How does an antibody grip a surface where hydrophobic side chains lie shoulder to shoulder with charged ones? Covering a leucine is usually favorable, but covering the lysine next door takes away water that something must replace. That is the problem posed by a largely helical site on our target, the large ribosomal subunit protein bL12 C-terminal domain-containing protein from Roseiflexus.

Here is the target: MDSLERERLSTLMKQVHLLERKVDFLLQHLHLEYQEEEPGLMVRPQIEALLKQGKQIEAIKLYRLETGLGLKEAKDAIEKIDKELKGKR

And here is our starting binder, an antibody Fv: VH: QVQLVESGPALVKPTQTLTLTCSFSGFSLSDSLIDVSWIRQPPGKALEWLALITGPDLKAYSSSLKTRLTISKDTSKSQVVLTMTNMDPVDTATYYCARTIFDDDDLYYYIDLWGRGTLVTVSS VL: QPVLTQPPSASGTPGQRVTISCSGSSSNIGDYIVSWYQQVPGTAPKLLIYGNNKRPSGVPDRFSGSKSATSASLAISGLQSEDEADYYCAADDDSSADQIVFGGGTKLTVL

Predicted structure:
Amino acid sequence: MDSLERERLSTLMKQVHLLERKVDFLLQHLHLEYQEEEPGLMVRPQIEALLKQGKQIEAIKLYRLETGLGLKEAKDAIEKIDKELKGKR
Amino acid sequence: QVQLVESGPALVKPTQTLTLTCSFSGFSLSDSLIDVSWIRQPPGKALEWLALITGPDLKAYSSSLKTRLTISKDTSKSQVVLTMTNMDPVDTATYYCARTIFDDDDLYYYIDLWGRGTLVTVSS
Amino acid sequence: QPVLTQPPSASGTPGQRVTISCSGSSSNIGDYIVSWYQQVPGTAPKLLIYGNNKRPSGVPDRFSGSKSATSASLAISGLQSEDEADYYCAADDDSSADQIVFGGGTKLTVL
């Protein structure tokens, strides 16, 4: 990593730290607590809707796009969620 | 017959917004294995993937151009639209729309059909 | 720096076998399937190879593809003058949001 890349990384880290402080301020002001959840949970309702329509492939694509995981990992995750939904019927 | 045809302006001035339309026939985006992509090629240079849209309106963009690109579709007209903001002379290229196949067994995308392309020149 | 590296040019005489390489990494060719596209000058690209080594209908069997580790190869046996074109490899890449990444292209000249 050259000196220009190192300087750019340092700048980005400072910007991330500033953003984290702003988010913490908003959460405290709104009396909210953020809980970290499993990858893909933010799109879980959308994934469940696609799966109920029989659109497993589209759910895999959505999971990959939101999580940044590989397509194999996305397919495995979607198959697990689909199995859970069919078990609740 | 299966085809894709690009349309839009041949000449755009720097800073203007480019809007390209892809009209396709002979297939449907209701098939979850079929998506539409845009690809460009500057004269004498390599192919560059720009964006992809699916039937349920999932969208993906080139990581280097994401802030300048918007892809949308009109399913009733069998059209996909690409918008690219703040055009610059370096964006001069032939722009292709393409049928993009998702292989759900091997988990990858490939392009099985390309439009003929449309040359967009960005010049003052 | 293109993510997938191809030699910028290749050449051969009619009847020879020519190979075109495509070098990547574990985040693309290593984990993903490679496709190849042929572009005759002045025309749109066309699919030549998908699934690492499969030919679509209409592509002669003298075109073949292979993959090993993080590299892919396109071979053209019995080279013909109409094979003079640009050739591009493509793959997915986990390290970016790009759904398809192309190589830099190889201009094949038939001498």

Every structure and every effect on binding here is a prediction model's call, with nothing measured. Residues are numbered sequentially along each chain, without an antibody numbering scheme, and binder residues are labelled heavy or light.

At the start, the heavy chain's loops lie across target I57, K61 and L71, and heavy D35 forms a salt bridge with target K61. Light Y32 hydrogen-bonds to the backbone of target L71, while light D92 and D94 both pair with target R64. Each candidate adds one script-chosen mutation to the best design so far, which we call the incumbent.

## Candidate 1: heavy A60R

The predicted consequence of heavy A60R for complex formation is a loss. The alanine, in CDR-H2, only grazes target L65. With arginine the complex cannot be placed reliably, so we have no new contacts to read. A long, charged side chain may be a poor neighbor for that leucine. The starting design remains the incumbent.

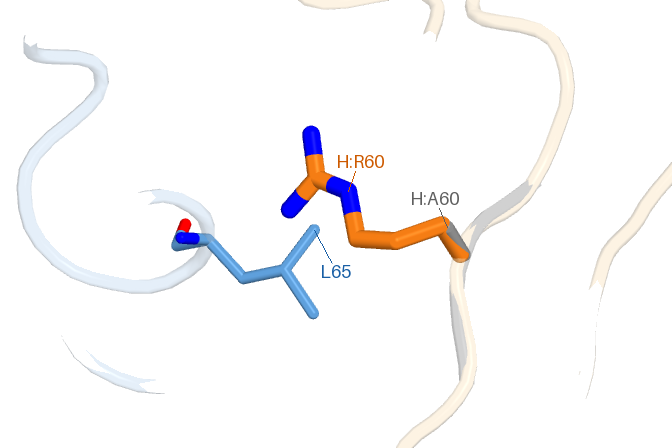
Heavy A60R laid onto the earlier design's pose near target L65, with the old side chain gray, the new one orange and the target's residues blue. In every panel, a dashed line is a polar contact in that particular model; some don't hold up in repeat predictions, and the text doesn't count them.

## Candidate 2: heavy D104I

Heavy D104I is expected to impair binding. This CDR-H3 aspartate rests against target I57, so a hydrophobic replacement sounds reasonable, yet the variant has no dependable pose. Perhaps the loop needs aspartate's shape or polarity, but the contacts cannot tell us. We keep the aspartate.

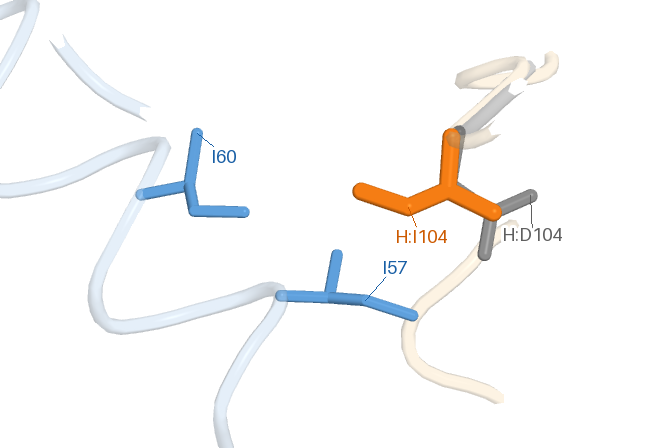
Heavy D104I beside target I57 and I60.

## Candidate 3: heavy S32L

With heavy S32L, the binder ranks below the incumbent in predicted binding. The serine, in CDR-H1, nestles against target I57 and E58 and makes a backbone hydrogen bond to target K61. The variant's placement is uncertain, so we can only suspect that leucine is too bulky for so close an approach. Serine stays.

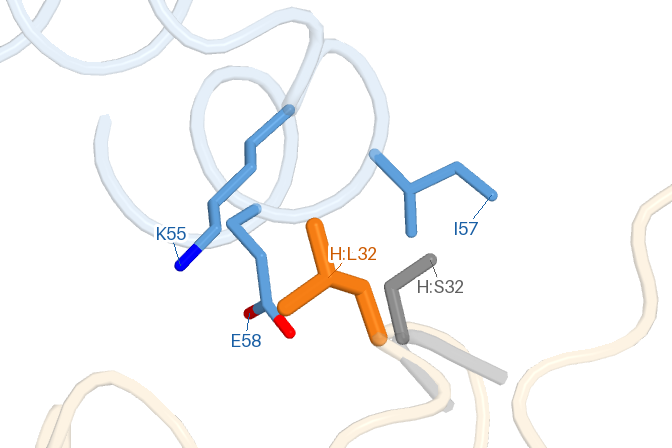
Heavy S32L laid onto the earlier design's pose, with target K55, I57 and E58.

## Candidate 4: heavy D35E

In terms of predicted binding, heavy D35E makes the binder far inferior to the incumbent. This CDR-H1 aspartate pairs with target K61 while sitting near the like charge of target E58. Glutamate keeps the charge and adds a methylene, and no reliable pose emerges. The extra reach may misplace the salt bridge or worsen the repulsion, and we drop the mutation.

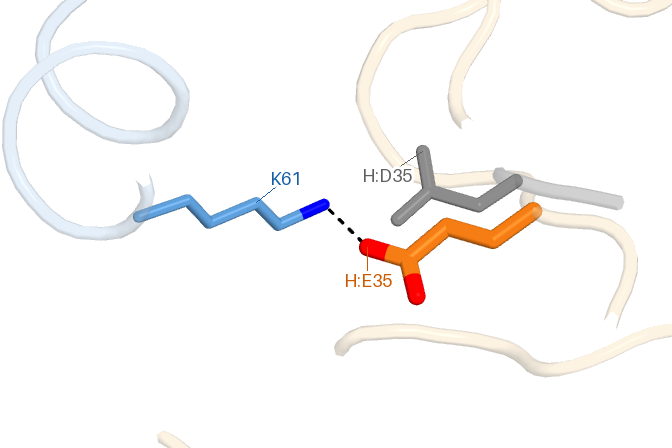
Heavy D35E with target K61.

## Candidate 5: heavy Y108L

The heavy Y108L variant's predicted affinity decreases. The tyrosine, in CDR-H3, makes only glancing contact with target L71, and the leucine variant cannot be positioned with confidence. So faint a contact hardly explains the loss, although the ring might support the loop itself. The incumbent is unchanged.

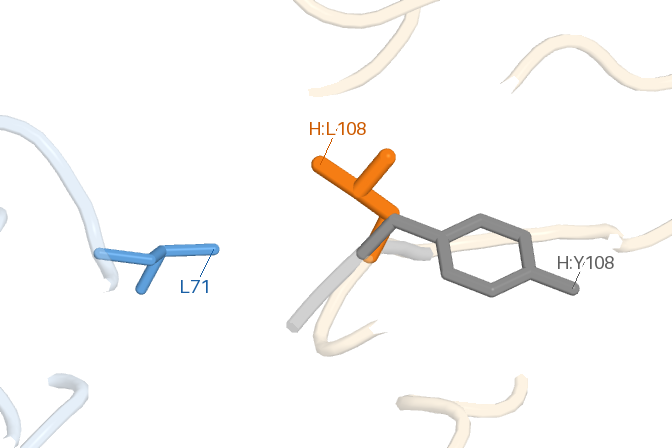
Heavy Y108L laid onto the earlier design's pose, next to target L71.

## Candidate 6: heavy P56I

For heavy P56I, the computed effect on complex formation is a large gain. The proline, in CDR-H2, lies against target E58. Isoleucine keeps that contact and also reaches target L50. The likely benefit is the burial of two hydrophobic side chains against each other, though removing proline may also let the backbone adjust. This variant becomes the incumbent.

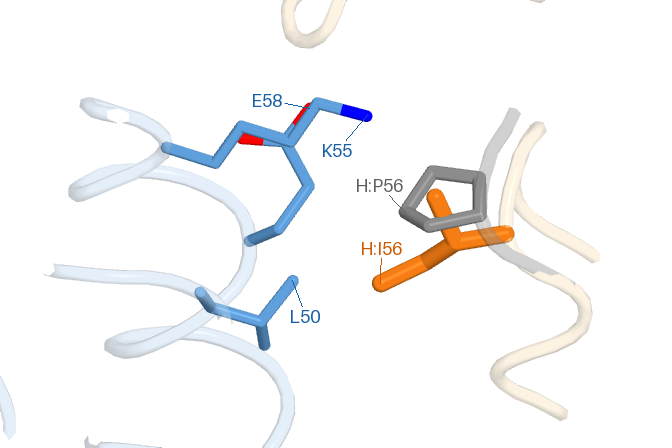
Heavy P56I with target L50, K55 and E58.

## Candidate 7: light D31R

Light D31R is predicted to improve binding. The aspartate, in CDR-L1, has no consistent partner on the target, whereas arginine forms a salt bridge with target E73. Its length and positive charge plausibly suit that acidic neighbor. Light D94 also regains the bridge to target R64 seen at the start, though it comes near the like charge of target E73. We carry light D31R forward with heavy P56I.

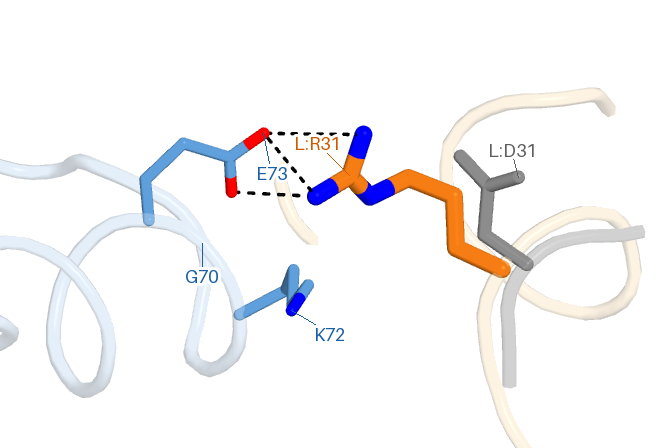
Light D31R with target G70, K72 and E73.

## Candidate 8: heavy L107S

With heavy L107S, the binder is predicted to rank far below the incumbent. This CDR-H3 leucine spans target L71, K72 and K75, and serine retains only the first. Light Y32 loses its hydrogen bond and packing with target L71, and light D94 loses its salt bridge. New contacts, from heavy D104 to target K75 and heavy Y109 to target L71, apparently cannot replace the missing nonpolar bulk. We keep leucine.

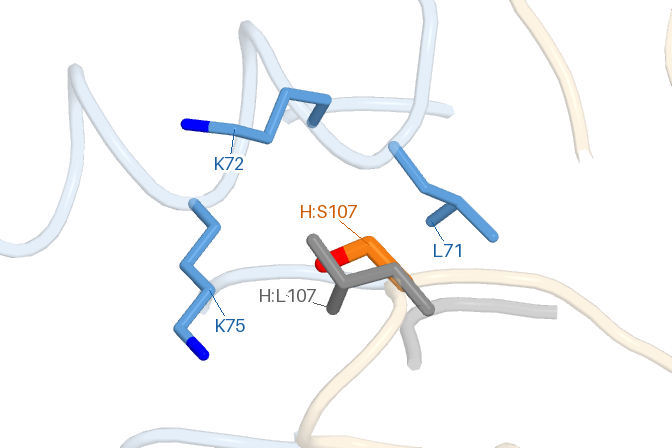
Heavy L107S facing target L71, K72 and K75.

## Candidate 9: heavy L107P

Heavy L107P leaves the binder on par with the incumbent in modelled binding. Like leucine, proline covers target L71, K72 and K75, suggesting that its nonpolar ring can do the same job. Heavy D104 and D105 gain backbone hydrogen bonds to target K75, and heavy D106 pairs with target K72, while light Y32's packing and light D94's bridge disappear. A tie leaves the incumbent in place.

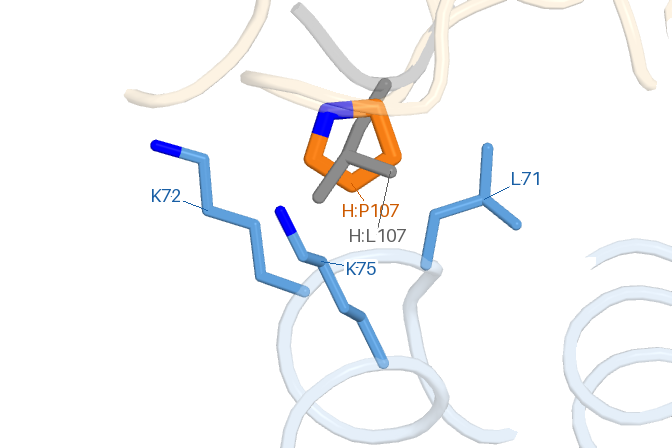
Heavy L107P with target L71, K72 and K75.

## Candidate 10: light I33P

The light I33P variant's computed affinity is maintained. Neither isoleucine nor proline makes lasting contact with the target from this CDR-L1 position, which may explain the tolerance. Light D93 picks up a backbone hydrogen bond to target R64 without evident benefit. The mutation is not carried forward.

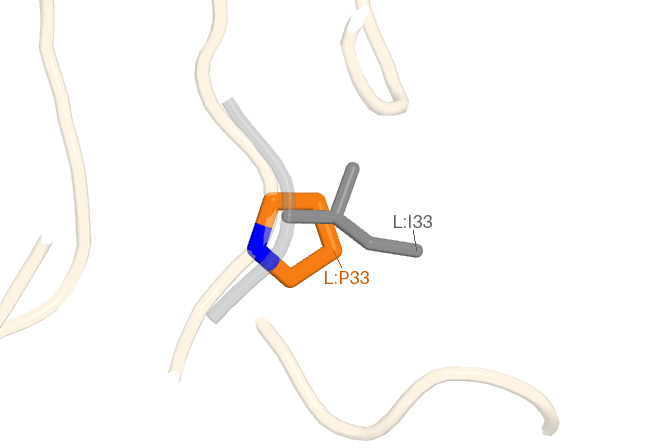
Light I33P, with no target residue close enough to be drawn.

## Candidate 11: heavy L58K

The expected consequence of heavy L58K for complex formation is a large loss. The leucine, in CDR-H2, sits against target K61 and L62, and with lysine there is no trustworthy pose. We can infer two possible costs: a poorer hydrophobic fit and a positive charge placed beside the target's own lysine. Leucine stays.

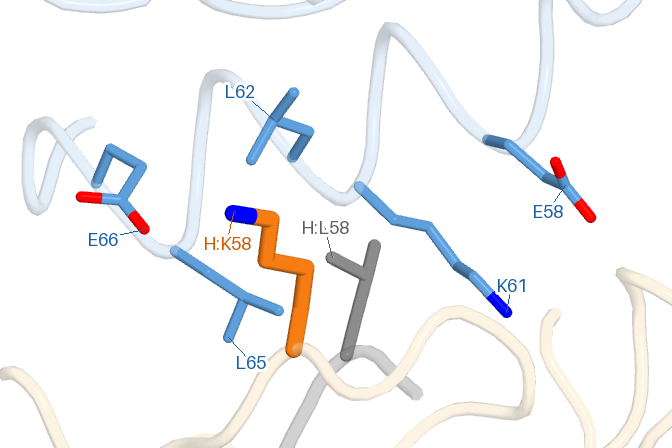
Heavy L58K among target E58, K61, L62, L65 and E66.

## Candidate 12: heavy L33V

Heavy L33V is expected to make no difference to binding. In CDR-H1, leucine leans on target I57, while the shorter valine just brushes target I57 and K61. Heavy D104 gains a backbone hydrogen bond to target K75. Either the original packing contributes little or the changes offset each other. We stay with the incumbent.

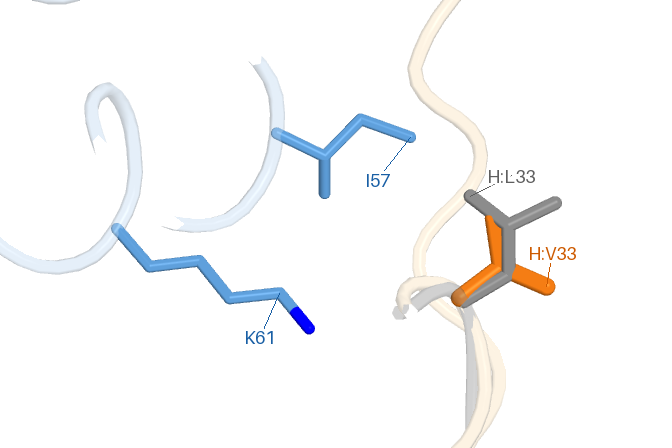
Heavy L33V near target I57 and K61.

## Candidate 13: heavy F102Y

With heavy F102Y, the binder falls below the incumbent in modelled binding. Both rings contact target I57, K61 and L71 from CDR-H3, but tyrosine brings a hydroxyl that may be costly in these mostly nonpolar surroundings. Heavy D104 gains a backbone hydrogen bond and a salt bridge to target K75, while light Y32's packing and light D94's bridge are lost. We retain phenylalanine.

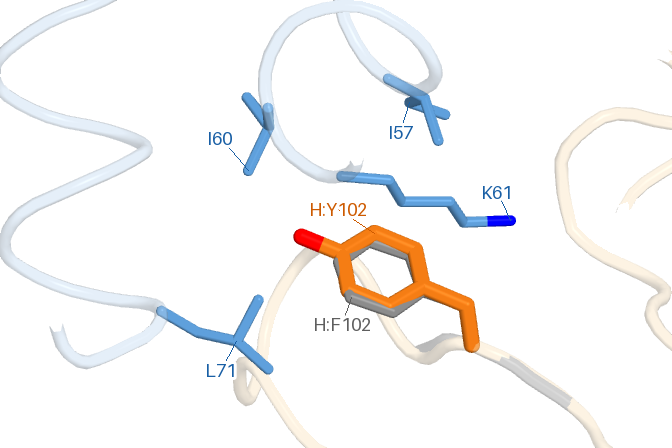
Heavy F102Y, with the old binder laid onto the new pose, beside target I57, I60, K61 and L71.

## Candidate 14: heavy L107N

In predicted binding, heavy L107N makes the binder far inferior to the incumbent. Asparagine keeps leucine's contacts with target L71 and K75 but misses target K72. As with serine, light Y32 lets go of target L71, and light D94 of target R64. Asparagine is close to leucine in size, and the smaller proline is tolerated, so polarity looks like the main problem. Leucine stays again.

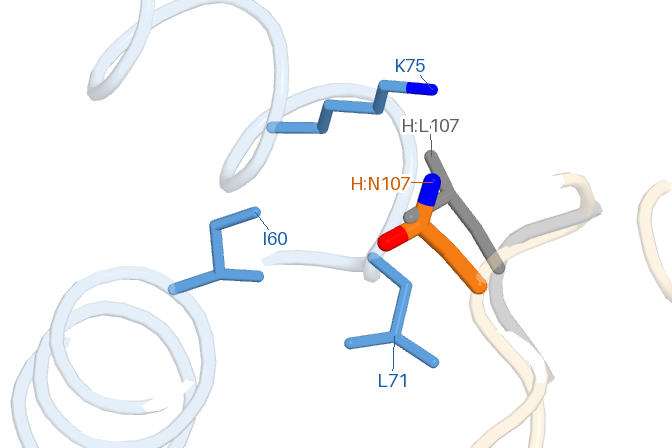
Heavy L107N, with the old binder laid onto the new pose, beside target I60, L71 and K75.

## Candidate 15: heavy S32V

The heavy S32V variant's predicted affinity drops sharply. Valine preserves serine's contacts with target I57, E58 and K61, so these do not explain the result. Elsewhere, heavy L33 comes off target I57, light Y32 loses its packing and light D94 its bridge. Since leucine also fares poorly here, added bulk or the loss of the hydroxyl may disturb how the binder sits. We keep serine.

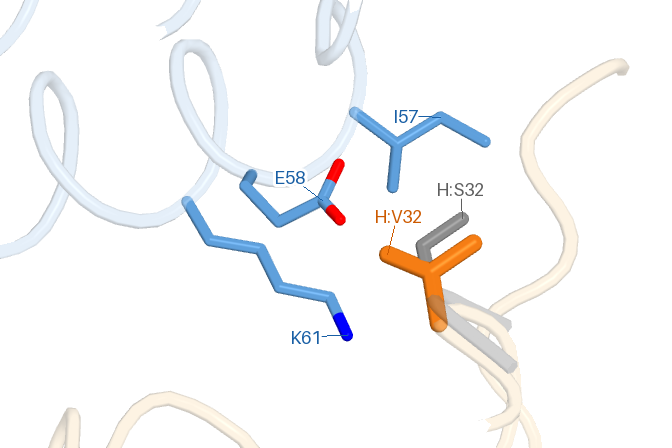
Heavy S32V with target I57, E58 and K61.

## Candidate 16: light D92T

For light D92T, the modelled effect on complex formation is a gain. The CDR-L3 aspartate forms a salt bridge with target R64, whereas threonine only skims target R64 and L71. Light D93 gains a backbone hydrogen bond to that arginine, but the same bond brings no evident gain with light I33P. Perhaps removing one of three consecutive aspartates eases charge crowding. This variant is the new incumbent.

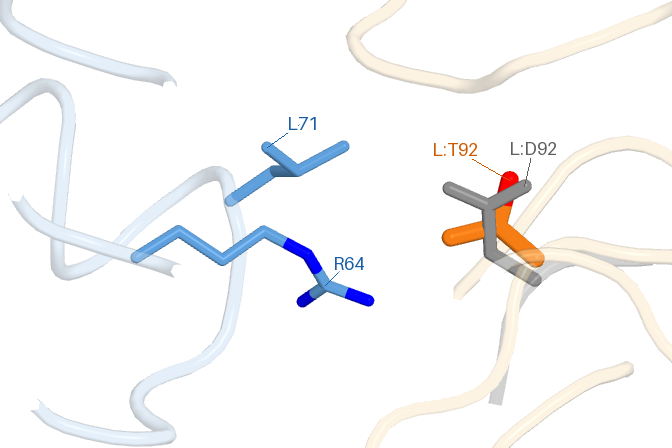
Light D92T near target R64 and L71.

## Candidate 17: heavy A60L

Heavy A60L is predicted to impair binding. Leucine makes full contact with target L65, which alanine scarcely reaches, and heavy Y109 gains packing against target L71. The added contacts do not explain the loss. With arginine also unfavorable, this position may simply prefer a small residue, and alanine stays.

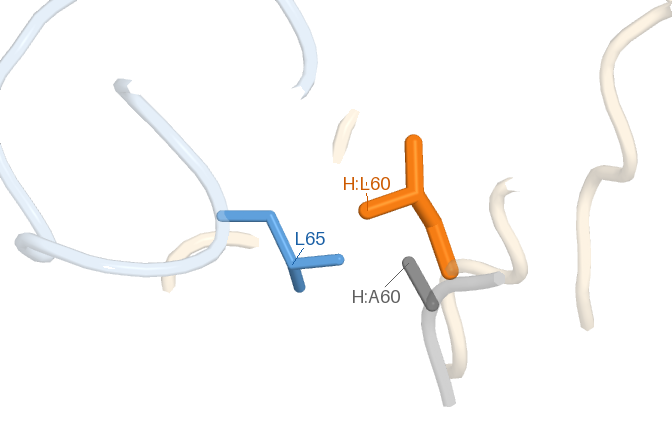
Heavy A60L beside target L65.

## What the target asks for

The best design overall is candidate 16, carrying heavy P56I + light D31R + light D92T. It ranks far above the start in predicted binding, and its interface is modelled with confidence.

Here is its sequence: VH: QVQLVESGPALVKPTQTLTLTCSFSGFSLSDSLIDVSWIRQPPGKALEWLALITGIDLKAYSSSLKTRLTISKDTSKSQVVLTMTNMDPVDTATYYCARTIFDDDDLYYYIDLWGRGTLVTVSS VL: QPVLTQPPSASGTPGQRVTISCSGSSSNIGRYIVSWYQQVPGTAPKLLIYGNNKRPSGVPDRFSGSKSATSASLAISGLQSEDEADYYCAATDDSSADQIVFGGGTKLTVL

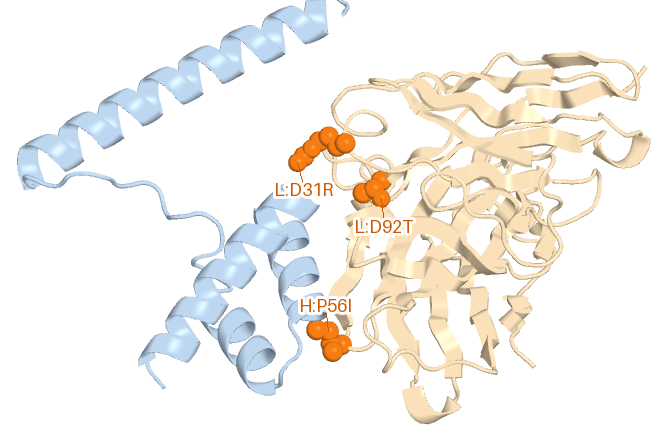
The whole final complex, with the target pale blue, the binder pale orange and the side chains that differ from the start as orange spheres.

The predictions favor a nonpolar contact surface from the heavy chain. Heavy I56, the source of the largest gain, reaches target L50. Heavy L58 covers target K61 and L62, heavy F102 spans target I57, K61 and L71, and heavy L107 covers target L71, K72 and K75, with proline an acceptable substitute. Lysines have long hydrocarbon stems, which is presumably why they suit these partners. Avoid lysine at heavy 58, a ring hydroxyl at heavy 102 and polar residues at heavy 107.

Around that surface, the predictions favor carefully placed polar groups: the short aspartate at heavy 35 for target K61, arginine at light 31 for target E73, and light Y32 against the backbone of target L71. Target R64 is held by a salt bridge from light D94 and hydrogen bonds from light Q99 and the backbone of light D93, with neutral threonine preferred over another acid at light 92.

Finally, they favor keeping heavy S32 and A60 small, and retaining heavy D104 and Y108 over the aliphatic replacements tried. On this target, a nearby hydrophobic residue is not reason enough to add a larger, oilier side chain.